# Nanobody substitutions at a charged helical face of an SgcJ/EcaC family oxidoreductase

A surface crowded with charges is difficult to bind, because each charged group that is buried needs a partner to replace the water it loses. The site on this SgcJ/EcaC family oxidoreductase from Pseudomonadota posed that problem: a largely acidic helical face, interrupted by an arginine and an exposed phenylalanine, lay beside a strand. All structures and binding outcomes reported here were computed, and none was measured.

Target: MWTTSFMAVAAISCSIGCSQITLLDSASSFHDESAIERVIFEMTDGFNSHDAEAATRMYTEDADFVSVRGDVAKGRADIKKVLAAILSTRARNATLETRGVAIRFIRPDVALAHVTNELSGLVNAEGQALPAQRELSLRVFVRESGVWRVAAFQNTRTKPFEASSKSQGAAAP

Starting nanobody: QVQLVESGGGLVQVGGSLRLSCVVSGSISRLYILGWYRQAPGKRREMVADIFSSGRTDYAGSVKGRFTISRDNAKKTSYLQMNNVKPEDTGVYYCRLLQSFSYWGQGTQVTVSS

Predicted complex (target, then binder):
């Protein structure tokens, strides 16, 4: 709730600079949170369109990426290559649904987001469809020249690891 | 089969007002982010306003304070109220539904006459 702007204004008996800083911080956080959330859904849209460029253009040039299987890439260009490979293989029939987004600013220009996705349509090595799986990713956002970009992405499957992987498929990126 | 249909575009005088509507139809139960984008001749399509299912809104700086986005979930409709329009507001306005996929309307022309 952004009503802290009202409280900050009301607490105002303090200096004008104090009030202005509080109002500016609140307005900036609200706009920034919306921008970050939009980027997250743009990433989901890009994945579901099976368009690796659309799914990765929001990364910083030197971003870090780790998929749920441990695929590692550094830099936007390499992340695009890894994602394109995933989308053409185990995720060729896959669809993400973003179920939850939790954003926390650790600096005015740095934010963490925990994103819960449901992933369906994965295939195993034999090409058989796998059950839908729930994923939780941590994404690090930075603001560069007024634009929020993903500086790091790390995905996790929220299902317990099984020692045998016979009929169990790989989790999504 | 999700479809988005814009209406309400047309000619409007500088300083005037215009209200755009976008109706979402088809087999979709959740409308997460409804938005309006615009494309002026020779420019890229740009975000104008978004409204989230929570009611939270976000605006492009060039329209903040002049345009208001709203939604009616029962009617599966978003609205863009455009007040105090300027010549630079001229363009084709597209509604968008963003959640797992993007769905776009075909667009409606808004022309601001000086």

Residues were numbered sequentially along each chain, without an antibody numbering scheme. Each variant carried one substitution and was compared with the incumbent, the best design up to that point.

## S102G

With S102G in the nanobody's CDR3, predicted binding was much weaker. The serine had hydrogen-bonded to target D45 through both backbone and side chain, whereas the variant could not be placed reliably. Glycine lacks the hydroxyl and loosens the backbone, and either change may have mattered.

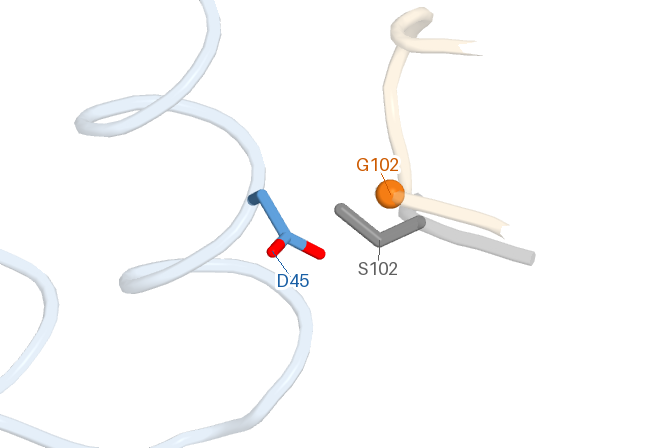
S102G beside target D45, with the old side chain in gray, the new one in orange and target residues in blue. In every panel, a dashed line is a polar contact in that particular model; only those that persist from model to model count as bonds in the text.

## D50K

The CDR2 substitution D50K also underperformed badly in silico. Binder D50 had formed a salt bridge with target R38, and no dependable complex emerged with lysine. Reversing the charge presumably turned an attraction into a repulsion.

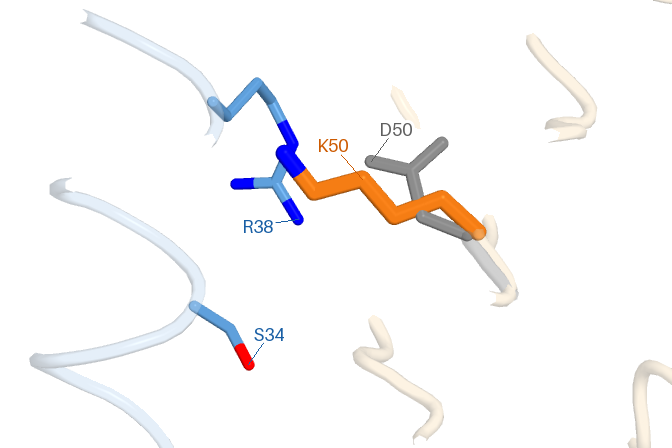
D50K overlaid on the incumbent's pose, with target S34 and R38.

## L98G

The modelled interface deteriorated sharply with L98G in CDR3. The leucine had rested against target F41 and D45, and the variant's binding mode was uncertain. Removing the side chain probably left the phenylalanine without part of its nonpolar cover.

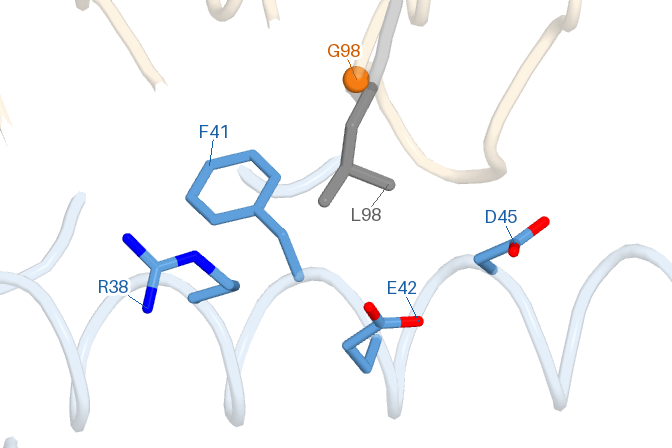
L98G superimposed on the incumbent's pose, with target R38, F41, E42 and D45.

## Y32L

The CDR1 variant Y32L was expected to be a far weaker binder. The tyrosine had hydrogen-bonded to target E37 and lain against both E37 and F41. Leucine has neither the hydroxyl nor the flat ring, which may explain why the variant found no settled position.

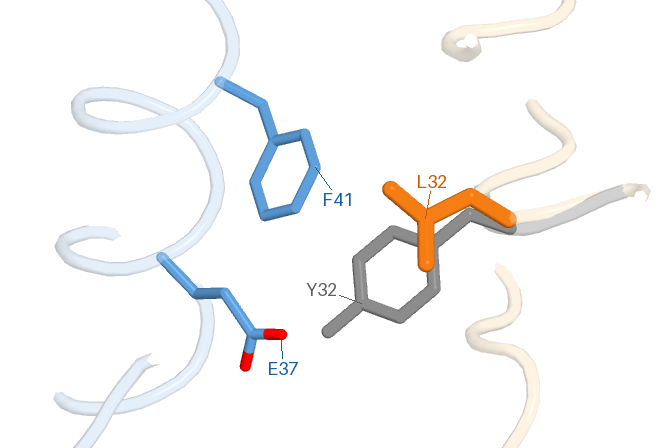
Y32L overlaid on the incumbent's pose, with target E37 and F41.

## D58N

D58N in CDR2 outperformed the starting design in silico and became the incumbent. The aspartate had touched target H31 and S34, hydrogen-bonded to H31 and formed a salt bridge with R38. The asparagine made only a hydrogen bond to S34. Binder Y32 also lost its packing against target E37, and binder R96 its salt bridge with target D45.

These contacts did not explain the gain. One possibility is that a neutral amide was easier to accommodate near an acidic helix, with binder D50 still available to pair with target R38.

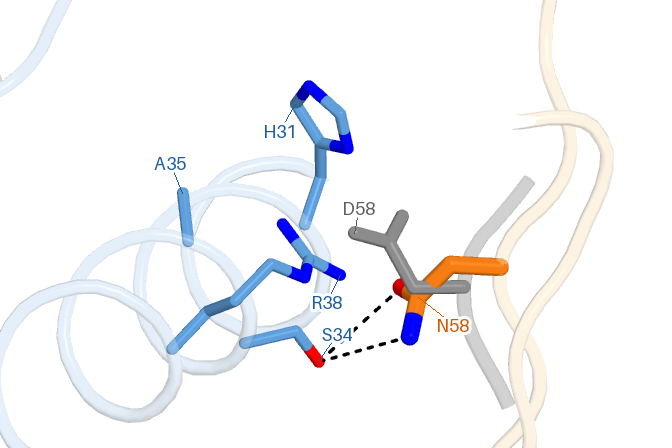
D58N with target H31, S34, A35 and R38.

## R56S

Predicted binding fell steeply with R56S in CDR2. The arginine had supplied a hydrogen bond to target S34 and a salt bridge to E37, while the serine variant gave no trustworthy arrangement. Serine probably lacked the reach, as well as the charge, to engage the glutamate.

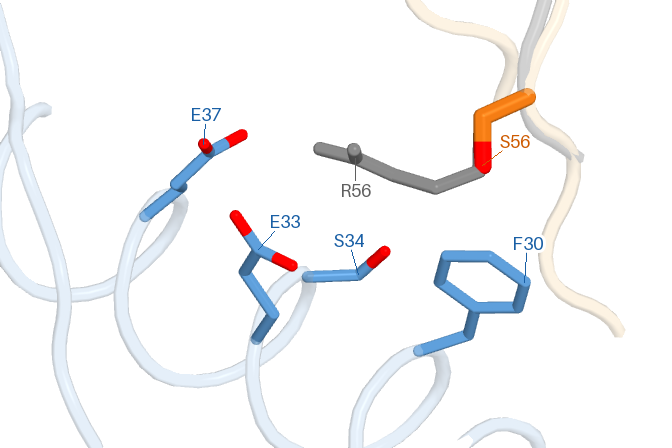
R56S laid over the incumbent's pose, with target F30, E33, S34 and E37.

## F101R

F101R, in CDR3, was expected to bind much more weakly. The phenylalanine had leaned on target N48 and T95, where helix meets strand, and the variant could not be positioned with any certainty. A flexible, charged side chain seemed a poor replacement for the ring, despite the target's acidity.

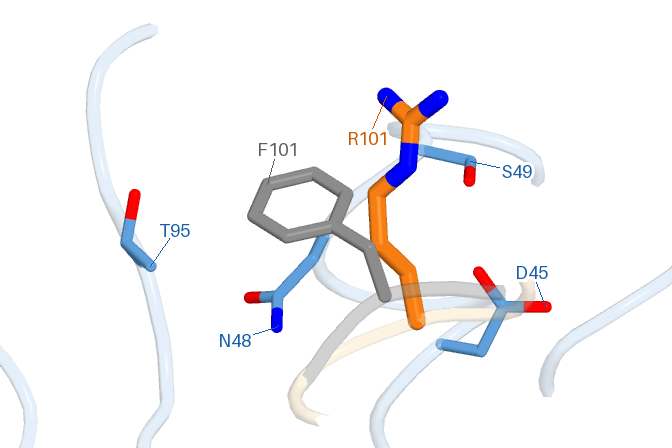
F101R superimposed on the incumbent's pose, with target D45, N48, S49 and T95.

## F101H

F101H likewise caused a large deterioration of the modelled interface. Histidine kept an aromatic ring to offer target N48 and T95, but a smaller, more polar one, and the complex was again poorly defined. Together, the two variants suggested a preference for a hydrophobic side chain here.

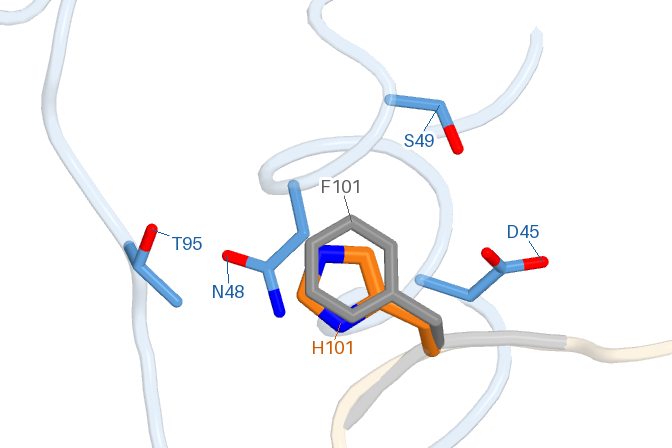
F101H overlaid on the incumbent's pose, with target D45, N48, S49 and T95.

## N58L

With N58L, predicted binding was weaker, and asparagine was retained. Leucine exchanged the hydrogen bond to target S34 for simple contact. Elsewhere, binder Y37 gained a hydrogen bond to target R38, and binder R96 regained its salt bridge with target D45 but came close to the like charge of R38. Since asparagine surpassed both aspartate and leucine, this position appeared to suit a neutral, polar group.

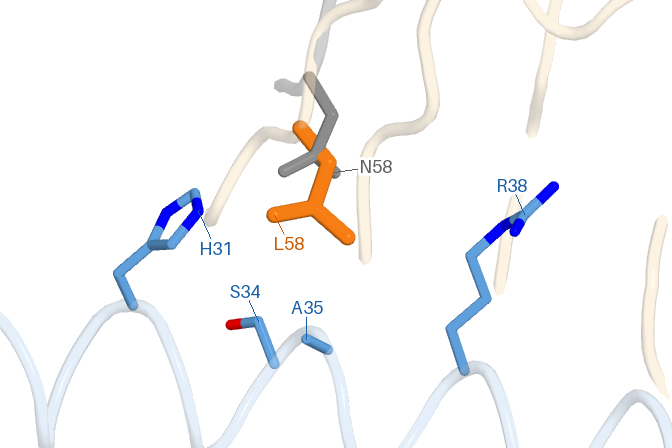
N58L with target H31, S34, A35 and R38.

## L98W

L98W underperformed the incumbent in silico by a wide margin. The leucine had been nestled against target F41 and E42, and the tryptophan variant lacked a credible binding mode. With glycine also disfavored, the space probably called for a side chain of intermediate size.

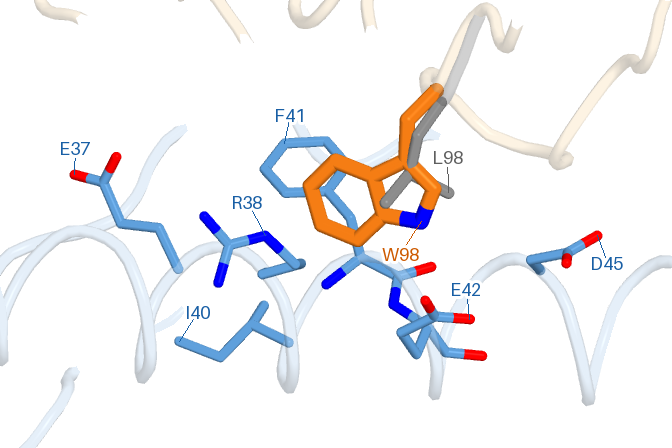
L98W laid over the incumbent's pose, with target E37, R38, I40, F41, E42 and D45.

## F52N

The modelled interface improved with F52N in CDR2, which was carried forward alongside D58N. The phenylalanine had lain against target S34 and E37. Asparagine kept contact with E37 and added a hydrogen bond to it, plausibly suiting the carboxylate better than a nonpolar ring had.

The contacts also shifted elsewhere. Binder L31 came to rest on target F41, R99 and G100, while binder Y32 lost contact with F41 and binder N58 lost its hydrogen bond to target S34. The gain may therefore have reflected this rearrangement as well as the new bond.

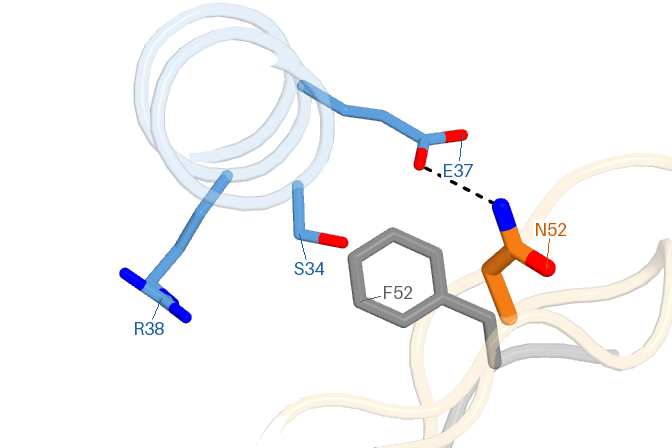
F52N with target S34, E37 and R38.

## S29Y

S29Y in CDR1 was expected to be a much weaker binder. The serine had only grazed target E97, yet the variant could not be placed convincingly. So marginal a contact did not account for the loss, although the bulky ring may have crowded the strand or disturbed the loop.

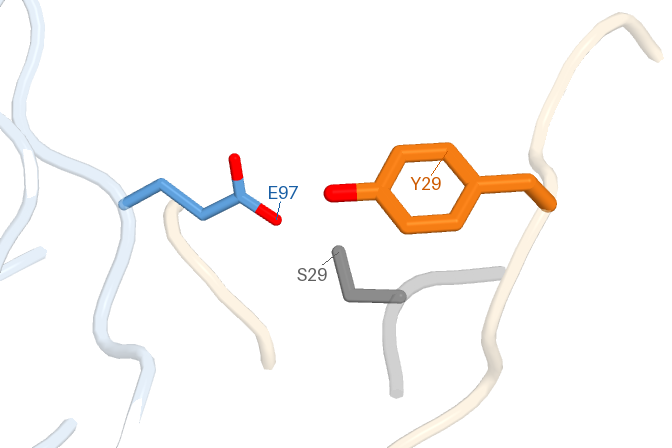
S29Y superimposed on the incumbent's pose, with target E97.

## D50N

Predicted binding was far weaker with D50N. The amide preserved the aspartate's shape but could not form its salt bridge with target R38, and no reliable complex resulted. Taken with D50K, this suggested that the negative charge itself was needed, in contrast to binder position 58.

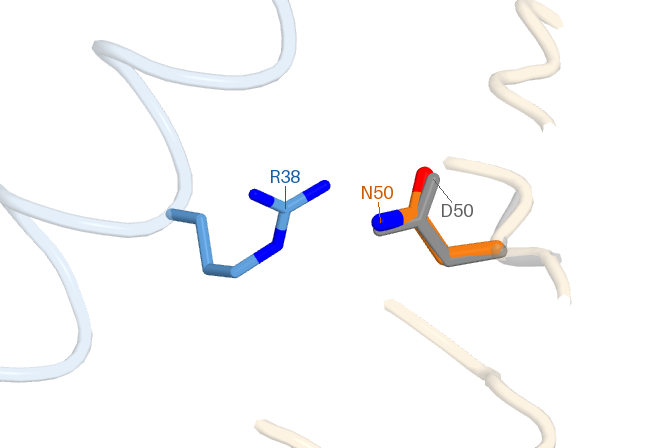
D50N overlaid on the incumbent's pose, with target R38.

## S102Y

The modelled interface deteriorated greatly with S102Y. The serine had sat against target D45 and hydrogen-bonded to it through the backbone, whereas the variant's placement was doubtful. Tyrosine may have been too large for that close approach. Together with S102G, the result pointed to a small side chain rather than a bulky one or none.

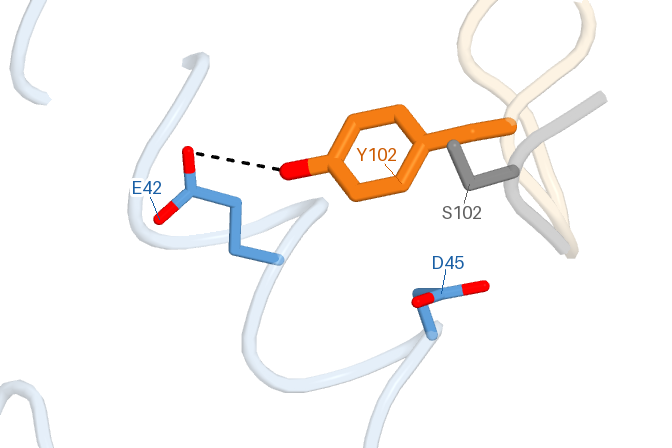
S102Y with target E42 and D45.

## R30L

R30L in CDR1 underperformed in silico and was not adopted. The arginine had hydrogen-bonded to the backbone of target R99, but leucine made no lasting contact with the target. Binder R56 also lost its salt bridge with target E37. A long hydrogen-bond donor apparently helped tether this loop to the strand.

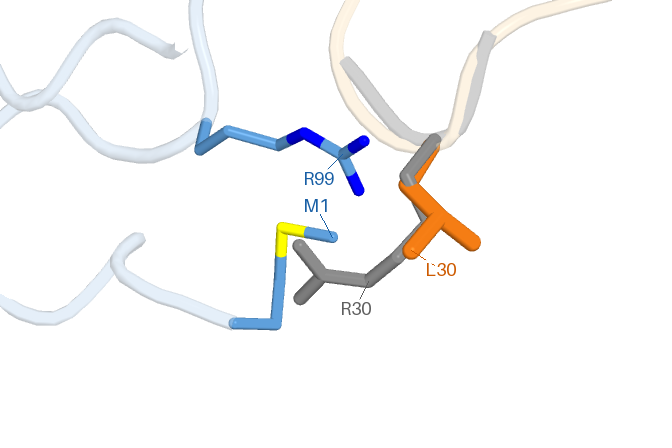
R30L with target M1 and R99.

## S100T

With S100T in CDR3, predicted binding was much weaker. Threonine retained the backbone hydrogen bond to target N48 but lost the serine's bond to the backbone of target L96. Its extra methyl group may have kept the hydroxyl from turning toward the strand.

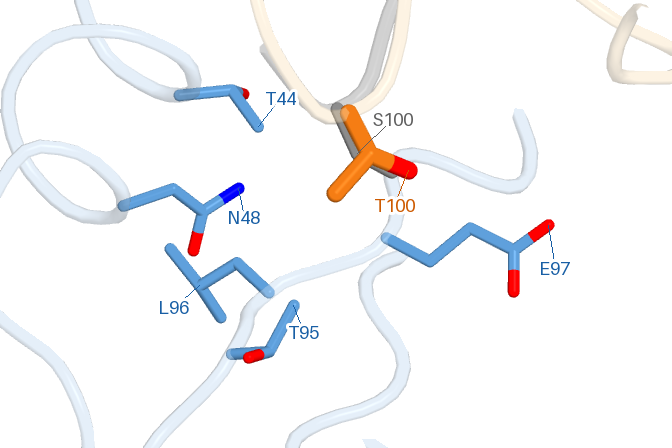
S100T with target T44, N48, T95, L96 and E97.

## The final design and the preferences of the site

The best design combined D58N and F52N. It was expected to be a far stronger binder than the starting nanobody, and its interface was predicted with confidence.

Final nanobody: QVQLVESGGGLVQVGGSLRLSCVVSGSISRLYILGWYRQAPGKRREMVADINSSGRTNYAGSVKGRFTISRDNAKKTSYLQMNNVKPEDTGVYYCRLLQSFSYWGQGTQVTVSS

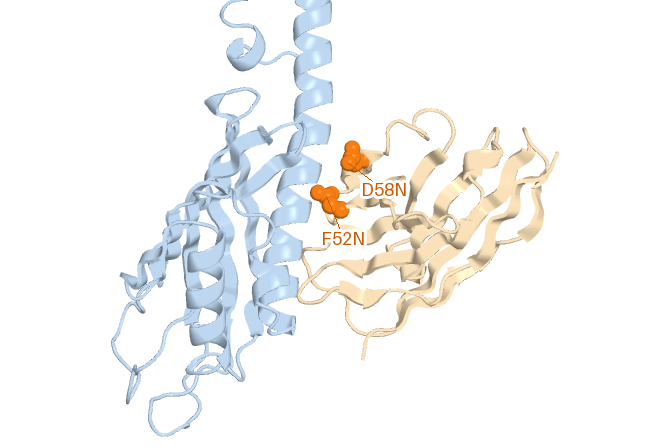
The final complex, with the target in pale blue, the binder in pale orange and the side chains that differ from the start as orange spheres.

The predictions favored specifically paired charges along the helix: an acid at binder position 50 for target R38, and an arginine at binder position 56 for target E33 and E37. Binder R96 paired with target E42, although it was never varied. Neutral amides were preferred at binder positions 52 and 58, which in the final model hydrogen-bonded to target E37 and H31, respectively.

Target F41 was covered by binder L31, I33 and L98, and leucine was favored over both size extremes at position 98. In CDR3, the models preferred serine at 100 to link target N48 and L96, phenylalanine at 101 against N48, and serine at 102 beside target D45. In CDR1, they preferred arginine at 30 for the backbone of target R99. Tyrosine was also favored over leucine at binder position 32, though this was tested only in the starting design.

The predictions argued against neutralizing or reversing binder D50, shortening R56, making position 101 polar, placing leucine at 30 or 58, and putting glycine at 98 or 102. They also disfavored added bulk at binder positions 29, 98, 100 and 102, where at position 100 a single methyl group was enough to weaken predicted binding greatly.